An aspartate in a short loop between two strands marked this site on the ribosomal-protein-alanine N-acetyltransferase from Reinekea. Hydrophobic and acidic residues lined those strands, with a helix and a tyrosine-bearing stretch nearby. A helical minibinder of 67 residues was modelled against this surface. All structures and binding effects described here were computational predictions, and none was measured.

Target sequence: MTLSLVPALASELPYLAQLSSQSLDSTLGSDALQSYLIQQALFSLHAEGQPIGLLVQQVVLDEAELIQILIDPLFCGRGFAASALTYWHRGLALQGVSRVVLEVRQTNMPALALYQRAGYQSVGMRKNYYHYADSLVDAWVMALNLPAGPQGA

Starting binder: MAEVYKELKPEEREVVAELIEEVGSPIELRDRLKELFFERGIRDAHLRHGVTQAAIRELEEKQRRAQ

Computed backbone of the complex, before any changes:
Amino acid sequence: MTLSLVPALASELPYLAQLSSQSLDSTLGSDALQSYLIQQALFSLHAEGQPIGLLVQQVVLDEAELIQILIDPLFCGRGFAASALTYWHRGLALQGVSRVVLEVRQTNMPALALYQRAGYQSVGMRKNYYHYADSLVDAWVMALNLPAGPQGA
Amino acid sequence: MAEVYKELKPEEREVVAELIEEVGSPIELRDRLKELFFERGIRDAHLRHGVTQAAIRELEEKQRRAQ
């Protein structure tokens, strides 16, 4: 299986925007995705020669934030999100990023399991932080320290 | 960059300006801004990162002028 995480192409935006609009876990509309693409913060996950997901990042100094990761429902349950994180973390380490952070609502059990398996640890909690389904939901702040690049480990 | 500050309330812009004068490093500025965003309920990632990048740029310019 050929799996890759690459900077998104403008030609992929219609597909990625549709994927985002159909997801209950995403608030990113077309304009936001276009802005992230221009900033080189939007990645496309490819499997078997086609796009199957997206990853949005922001990097400030030695730290990256995972803004969003989505897999096309037709490809869920195959470990592709975990593989995308692995490729993404390796790329970040090669760029000199030493730490990754994210925020995730505490009721998002699949995402929590994904991040825990990837080695993220909770470093904080934001009480009543997200508006979700007419209520406020707590969010975990999670972090992962990245090793020095592959040669320096 | 300066344009992104227009998305902040005047008192929030003043806090950013104070932090730029107060902190000694870009990493400290980033971390202090995270506290501001949390305290003010500023959750939008594009806004948070835009303000942070603009503020770090201002700090670095201030530090170059002091050399």

In the starting model, the binder's third helix met the target around Leu61, Asp62 and Glu63 and reached as far as Arg126. The following binder loop lay against the target's Tyr129, and the fourth helix ran from the target's Ser35 and Gln39 across the strands. Each variant was made from the best design so far.

For the variant changing arginine 30 to leucine, we expected far weaker binding than for the starting design. The binder's Arg30, in the third helix, had lain against the target's Val60 and Glu63, hydrogen-bonded to the Val60 backbone and formed a salt bridge with Asp62. Leucine can supply neither polar interaction, which may explain why the variant had no reliable placement on the target.

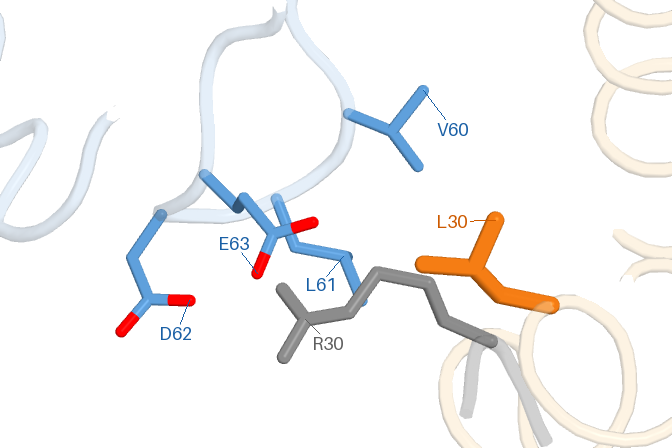
Arginine 30 to leucine near the target's Val60, Leu61, Asp62 and Glu63, with the old side chain gray, the new one orange and target residues blue. Only one of the repeated predictions is pictured each time, with dashes for its possible hydrogen bonds; only those that persist from model to model count as bonds in the text.

With a change of alanine 45 to proline, the binder was predicted to outbind the starting design. This position, at the beginning of the fourth helix, rested against the target's Ile67 both before and after, while the binder's His49 lost its hydrogen bond and packing with the target's Glu65. The contacts did not explain the gain, though proline often suits a helix's first turn and may have stiffened it. Pro45 was carried forward.

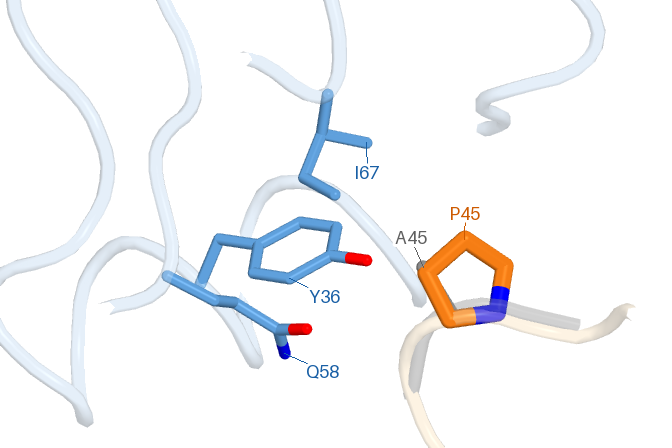
Alanine 45 to proline, with the target's Tyr36, Gln58 and Ile67.

Changing proline 45 to tryptophan likely made the binder far looser than the best design so far. Proline had fitted against the target's Ile67, whereas the tryptophan variant could not be positioned with confidence. Since alanine and proline had both been accommodated, the large indole ring probably needed more room than was available.

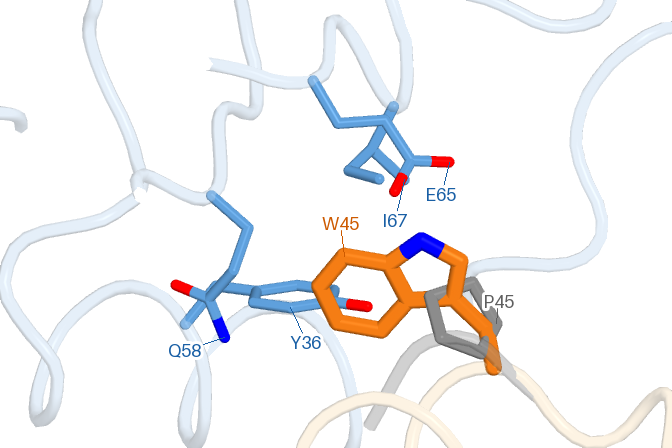
Proline 45 to tryptophan, with the target's Tyr36, Gln58, Glu65 and Ile67.

The histidine 46 to glutamine variant looked, in the predictions, like a better binder than the best design so far. The binder's His46 had begun with hydrogen bonds to the target's Ser35 and Gln39, but in the Pro45 design it only grazed that region. Glutamine hydrogen-bonded to Ser35 and lay against Tyr36, suggesting that a flexible, neutral amide reached the target's helix more easily. Gln46 was kept.

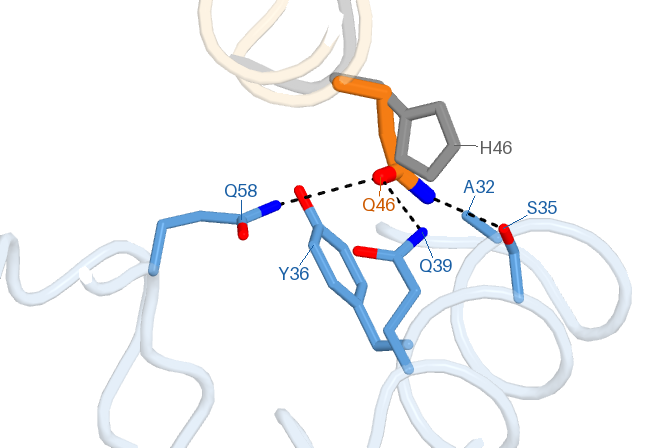
Histidine 46 to glutamine, with the target's Ala32, Ser35, Tyr36, Gln39 and Gln58.

A variant combining proline 45 to alanine with glutamine 46 to glycine lost heavily to the best design so far on predicted affinity. The binder shifted on the target, giving up these positions' contacts with Ile67, Ser35 and Tyr36. Ala45 now only brushed the target's Tyr36, and Gly46 its Ala32. Losing the amide and loosening the helix start could both have mattered, and their shares could not be separated.

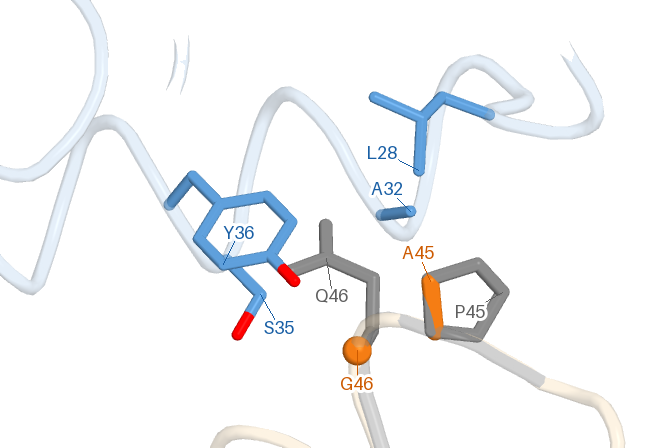
Proline 45 to alanine and glutamine 46 to glycine near the target's Leu28, Ala32, Ser35 and Tyr36, with the old binder laid onto the new pose.

For the glutamine 46 to glutamate variant, we expected binding to be far weaker than that of the best design so far. The model no longer settled on a dependable arrangement, where glutamine had engaged the target's Ser35 and Tyr36. Glutamate has nearly the same shape, so the likely problem was its negative charge or its inability to donate a hydrogen bond.

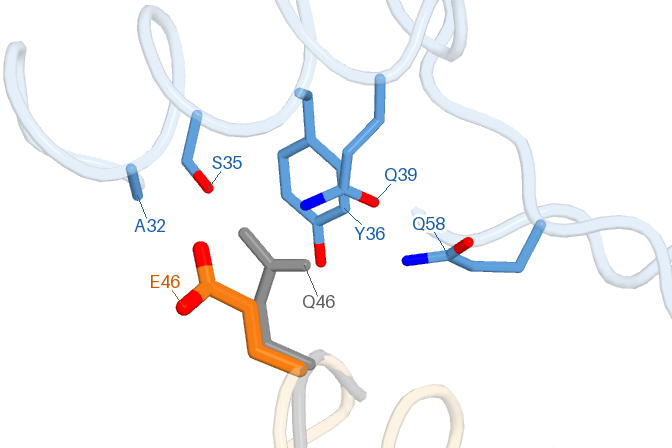
Glutamine 46 to glutamate, laid onto the earlier design's pose, with the target's Ala32, Ser35, Tyr36, Gln39 and Gln58.

As long as it carried arginine 48 to histidine, the binder was predicted to fall far short of the best design so far. Arg48, in the binder's fourth helix, had formed a salt bridge with the target's Glu65. Histidine made no consistent contact with the target, presumably because it is shorter and mostly uncharged at neutral pH.

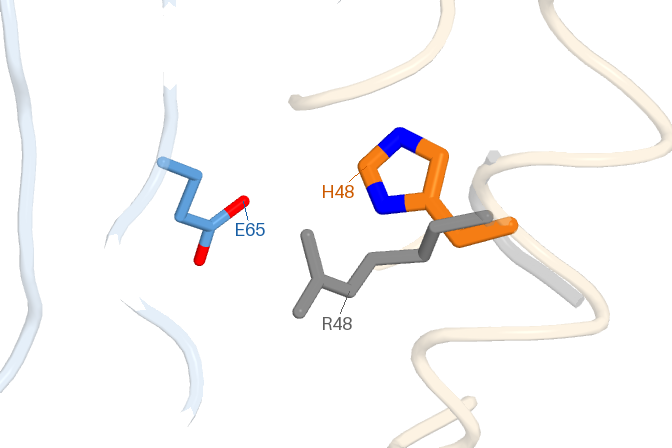
Arginine 48 to histidine, with the target's Glu65.

Changing phenylalanine 38 to lysine and arginine 43 to histidine together likely made the binder much looser than the best design so far. The binder's Phe38 had rested against the target's Arg126, while Arg43, in the binder's loop, had lain along the target's Tyr129 and hydrogen-bonded to its backbone. The variant's placement was uncertain. Lysine could have been repelled by Arg126 and histidine could have missed the backbone, but neither change was tested alone.

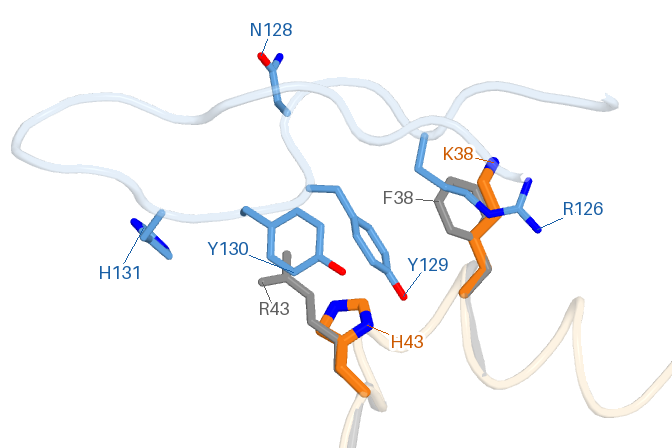
Phenylalanine 38 to lysine and arginine 43 to histidine, laid onto the earlier design's pose, with the target's Arg126, Asn128, Tyr129, Tyr130 and His131.

The arginine 30 to lysine variant looked like a far worse binder than the best design so far when modelled. Although it kept the positive charge, it had no trustworthy position on the target. Charge alone therefore seemed insufficient: arginine's broad guanidinium group could probably serve the target's Val60 backbone and Asp62 at once in a way that lysine's single amino group could not.

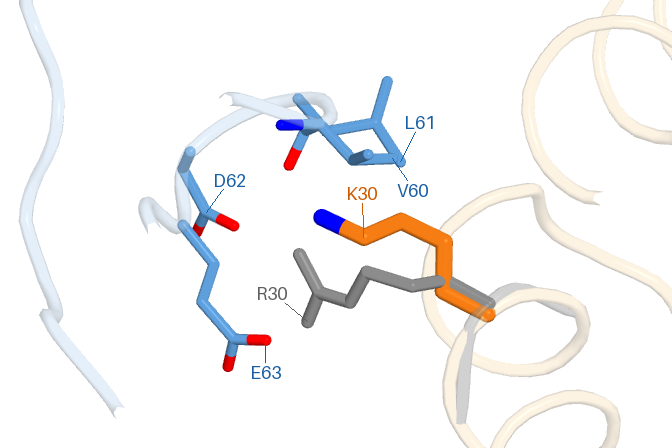
Arginine 30 to lysine, laid onto the earlier design's pose, with the target's Val60, Leu61, Asp62 and Glu63.

Against the best design so far, the phenylalanine 38 to leucine variant roughly tied on predicted affinity. Leucine took over the contact with the target's Arg126, and the binder's Arg43 gained a hydrogen bond to the backbone of the target's Asn128. An aromatic ring was apparently unnecessary if another nonpolar side chain covered the spot. With no clear gain, Phe38 stayed.

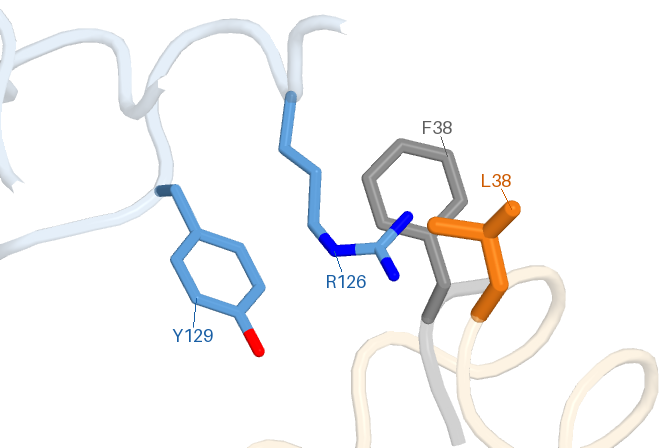
Phenylalanine 38 to leucine, with the target's Arg126 and Tyr129.

For the variant pairing arginine 30 to glutamine with threonine 52 to leucine, we expected far weaker binding than for the best design so far. Both original side chains had touched the target's Val60, Thr52 doing so from the fourth helix, and the variant could not be placed reliably. Given the earlier changes at position 30, losing arginine may have been enough, so little could be concluded about Leu52.

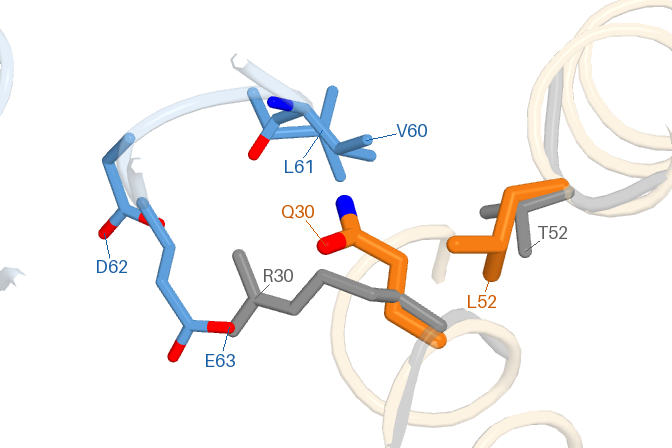
Arginine 30 to glutamine and threonine 52 to leucine, laid onto the earlier design's pose, with the target's Val60, Leu61, Asp62 and Glu63.

With both proline 45 to alanine and glutamine 46 to glutamate included, the binder was predicted to trail the best design so far by a wide margin. No credible arrangement replaced the old contacts with the target's Ile67, Ser35 and Tyr36. Glu46 alone had already produced such a result, and returning to alanine at position 45 did not rescue it.

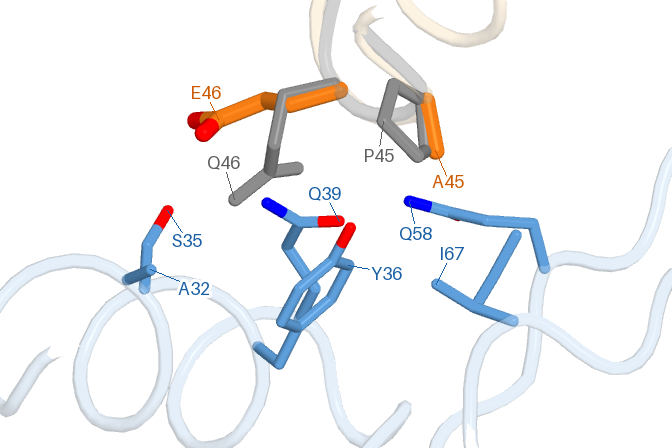
Proline 45 to alanine and glutamine 46 to glutamate, laid onto the earlier design's pose, with the target's Ala32, Ser35, Tyr36, Gln39, Gln58 and Ile67.

Changing arginine 43 to aspartate likely made the binder far looser than the best design so far. The model left its position on the target unresolved. Aspartate is short and negative, so it probably could neither stretch along the target's Tyr129 nor replace arginine as a hydrogen-bond donor to that residue's backbone.

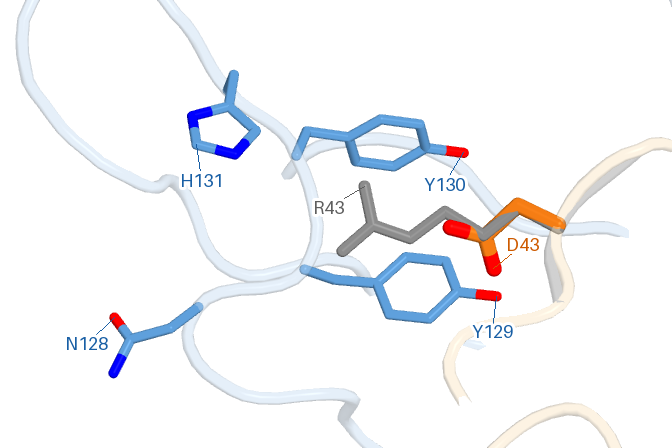
Arginine 43 to aspartate, laid onto the earlier design's pose, with the target's Asn128, Tyr129, Tyr130 and His131.

The arginine 30 to asparagine variant looked like a much worse binder than the best design so far in the calculations. Asparagine only skimmed the target's Val60, Leu61 and Glu63, and both the backbone hydrogen bond and the salt bridge with Asp62 were gone. A short, neutral side chain seemed unable to do arginine's work despite being polar.

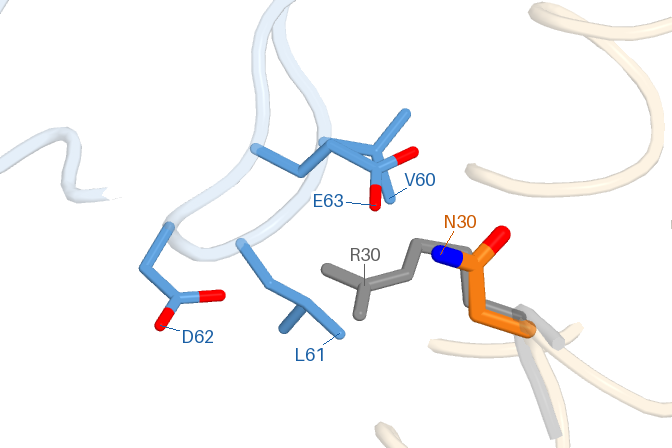
Arginine 30 to asparagine, with the target's Val60, Leu61, Asp62 and Glu63.

A variant combining histidine 49 to tyrosine with glutamine 53 to methionine won on predicted affinity against the best design so far. In the fourth helix, His49 had touched and hydrogen-bonded to the target's Gln58, while Gln53 had scarcely reached its Val59. Tyr49 gave up that hydrogen bond but covered both Gln58 and Val60, and Met53 also settled against Val60. The binder's Pro45 gained a backbone hydrogen bond to Gln58, and its Gln46 lost the one to Ser35. More nonpolar cover over Val60 was a plausible reason for the gain, though neither change could be credited alone. Both were carried forward.

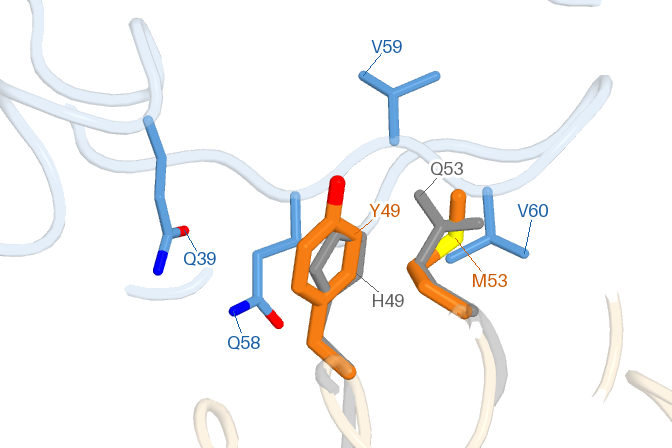
Histidine 49 to tyrosine and glutamine 53 to methionine, with the target's Gln39, Gln58, Val59 and Val60.

For the variant with arginine 30 to asparagine and arginine 43 to histidine, we expected weaker binding than for the best design so far. By now the binder's Arg30 formed salt bridges with both Asp62 and Glu63 of the target, whereas Asn30 only grazed Val60 and Leu61. His43 still lay against the target's Tyr129 but lacked the backbone hydrogen bond. An unfavorable approach between the binder's Asp31 and the target's Glu63 also disappeared, apparently without making up for the losses. The drop was smaller than for Asn30 alone, but the parent design differed, so this was no evidence that His43 helped.

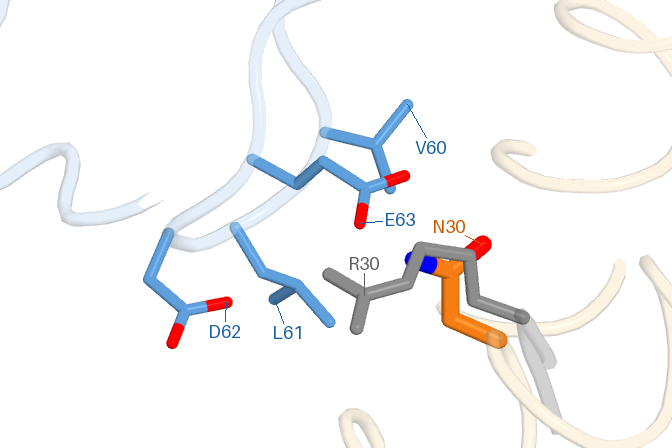
Arginine 30 to asparagine, with the target's Val60, Leu61, Asp62 and Glu63.

As long as isoleucine 27 to tryptophan and arginine 30 to glutamine were both included, the binder was predicted to greatly underperform the best design so far. Trp27, in the third helix, kept isoleucine's contact with the target's Leu61. Gln30 lay against Val60 and Leu61 but made neither the salt bridges nor the backbone hydrogen bond, and the binder's Asp31 again no longer crowded the target's Glu63. Losing arginine's polar contacts was the likeliest cause, with tryptophan's own effect unknown.

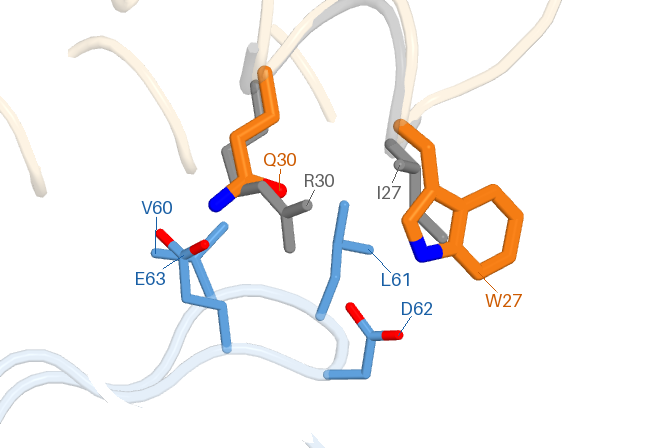
Isoleucine 27 to tryptophan and arginine 30 to glutamine, with the target's Val60, Leu61, Asp62 and Glu63.

Changing arginine 48 to glutamine likely made the binder looser than the best design so far. The salt bridge with the target's Glu65 vanished, and glutamine found no lasting contact. The binder also lost the hydrogen bonds from the Pro45 backbone to the target's Gln58 and from Gln46 to its Gln39 and Gln58. Together with the histidine result, this suggested that a long, positive side chain helped hold this end of the helix in place.

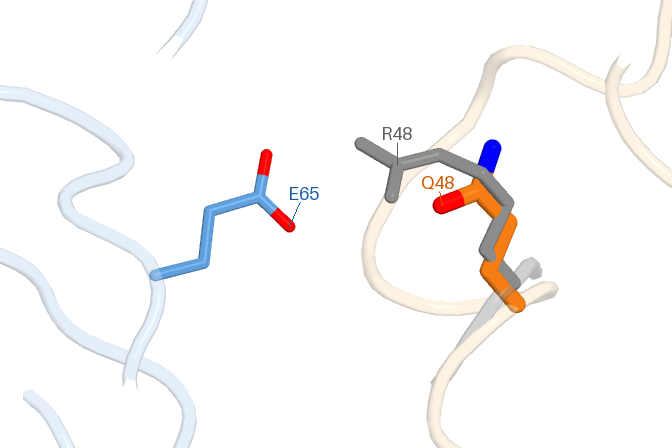
Arginine 48 to glutamine, with the target's Glu65.

The best design overall carried alanine 45 to proline, histidine 46 to glutamine, histidine 49 to tyrosine and glutamine 53 to methionine. It was predicted to bind far better than the starting design, with a confidently modelled interface.

Final binder: MAEVYKELKPEEREVVAELIEEVGSPIELRDRLKELFFERGIRDPQLRYGVTMAAIRELEEKQRRAQ

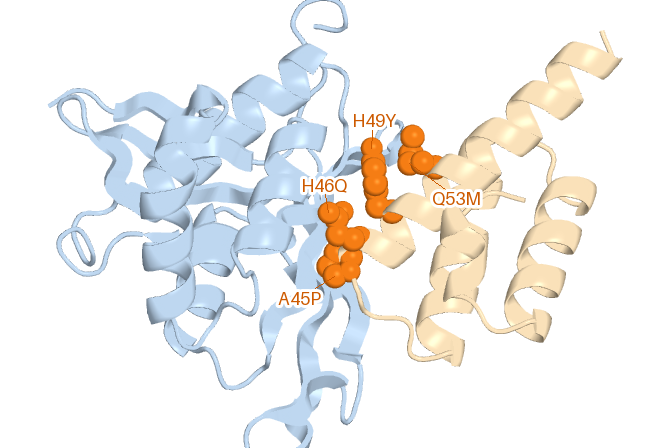
The whole final complex, with the target pale blue, the binder pale orange and the side chains that differ from the start as orange spheres.

The predictions favored a binder with arginines at positions 30, 43 and 48. Arg30 engaged the target's Val60 backbone, Asp62 and Glu63, and every variant replacing it fared worse, even with lysine. Arg43 lay along the target's Tyr129 and bonded to its backbone, and Arg48 paired with its Glu65. The binder's Lys34 also formed a salt bridge with the target's Glu63, but was never varied.

Around these polar contacts, the predictions favored a compact proline at position 45 against the target's Ile67, a neutral glutamine at 46 toward its Tyr36, Gln39 and Gln58, and Tyr49 with Met53 joining Thr52 over its Val60. The binder's Pro26, Ile27 and Ile56 gave nonpolar cover to the target's Leu61, and either phenylalanine or leucine served at 38 against its Arg126. The changes to avoid, by these predictions, were a bulky ring at 45, a negative charge at 43 or 46, a shorter uncharged residue at 48, and giving up arginine at 30.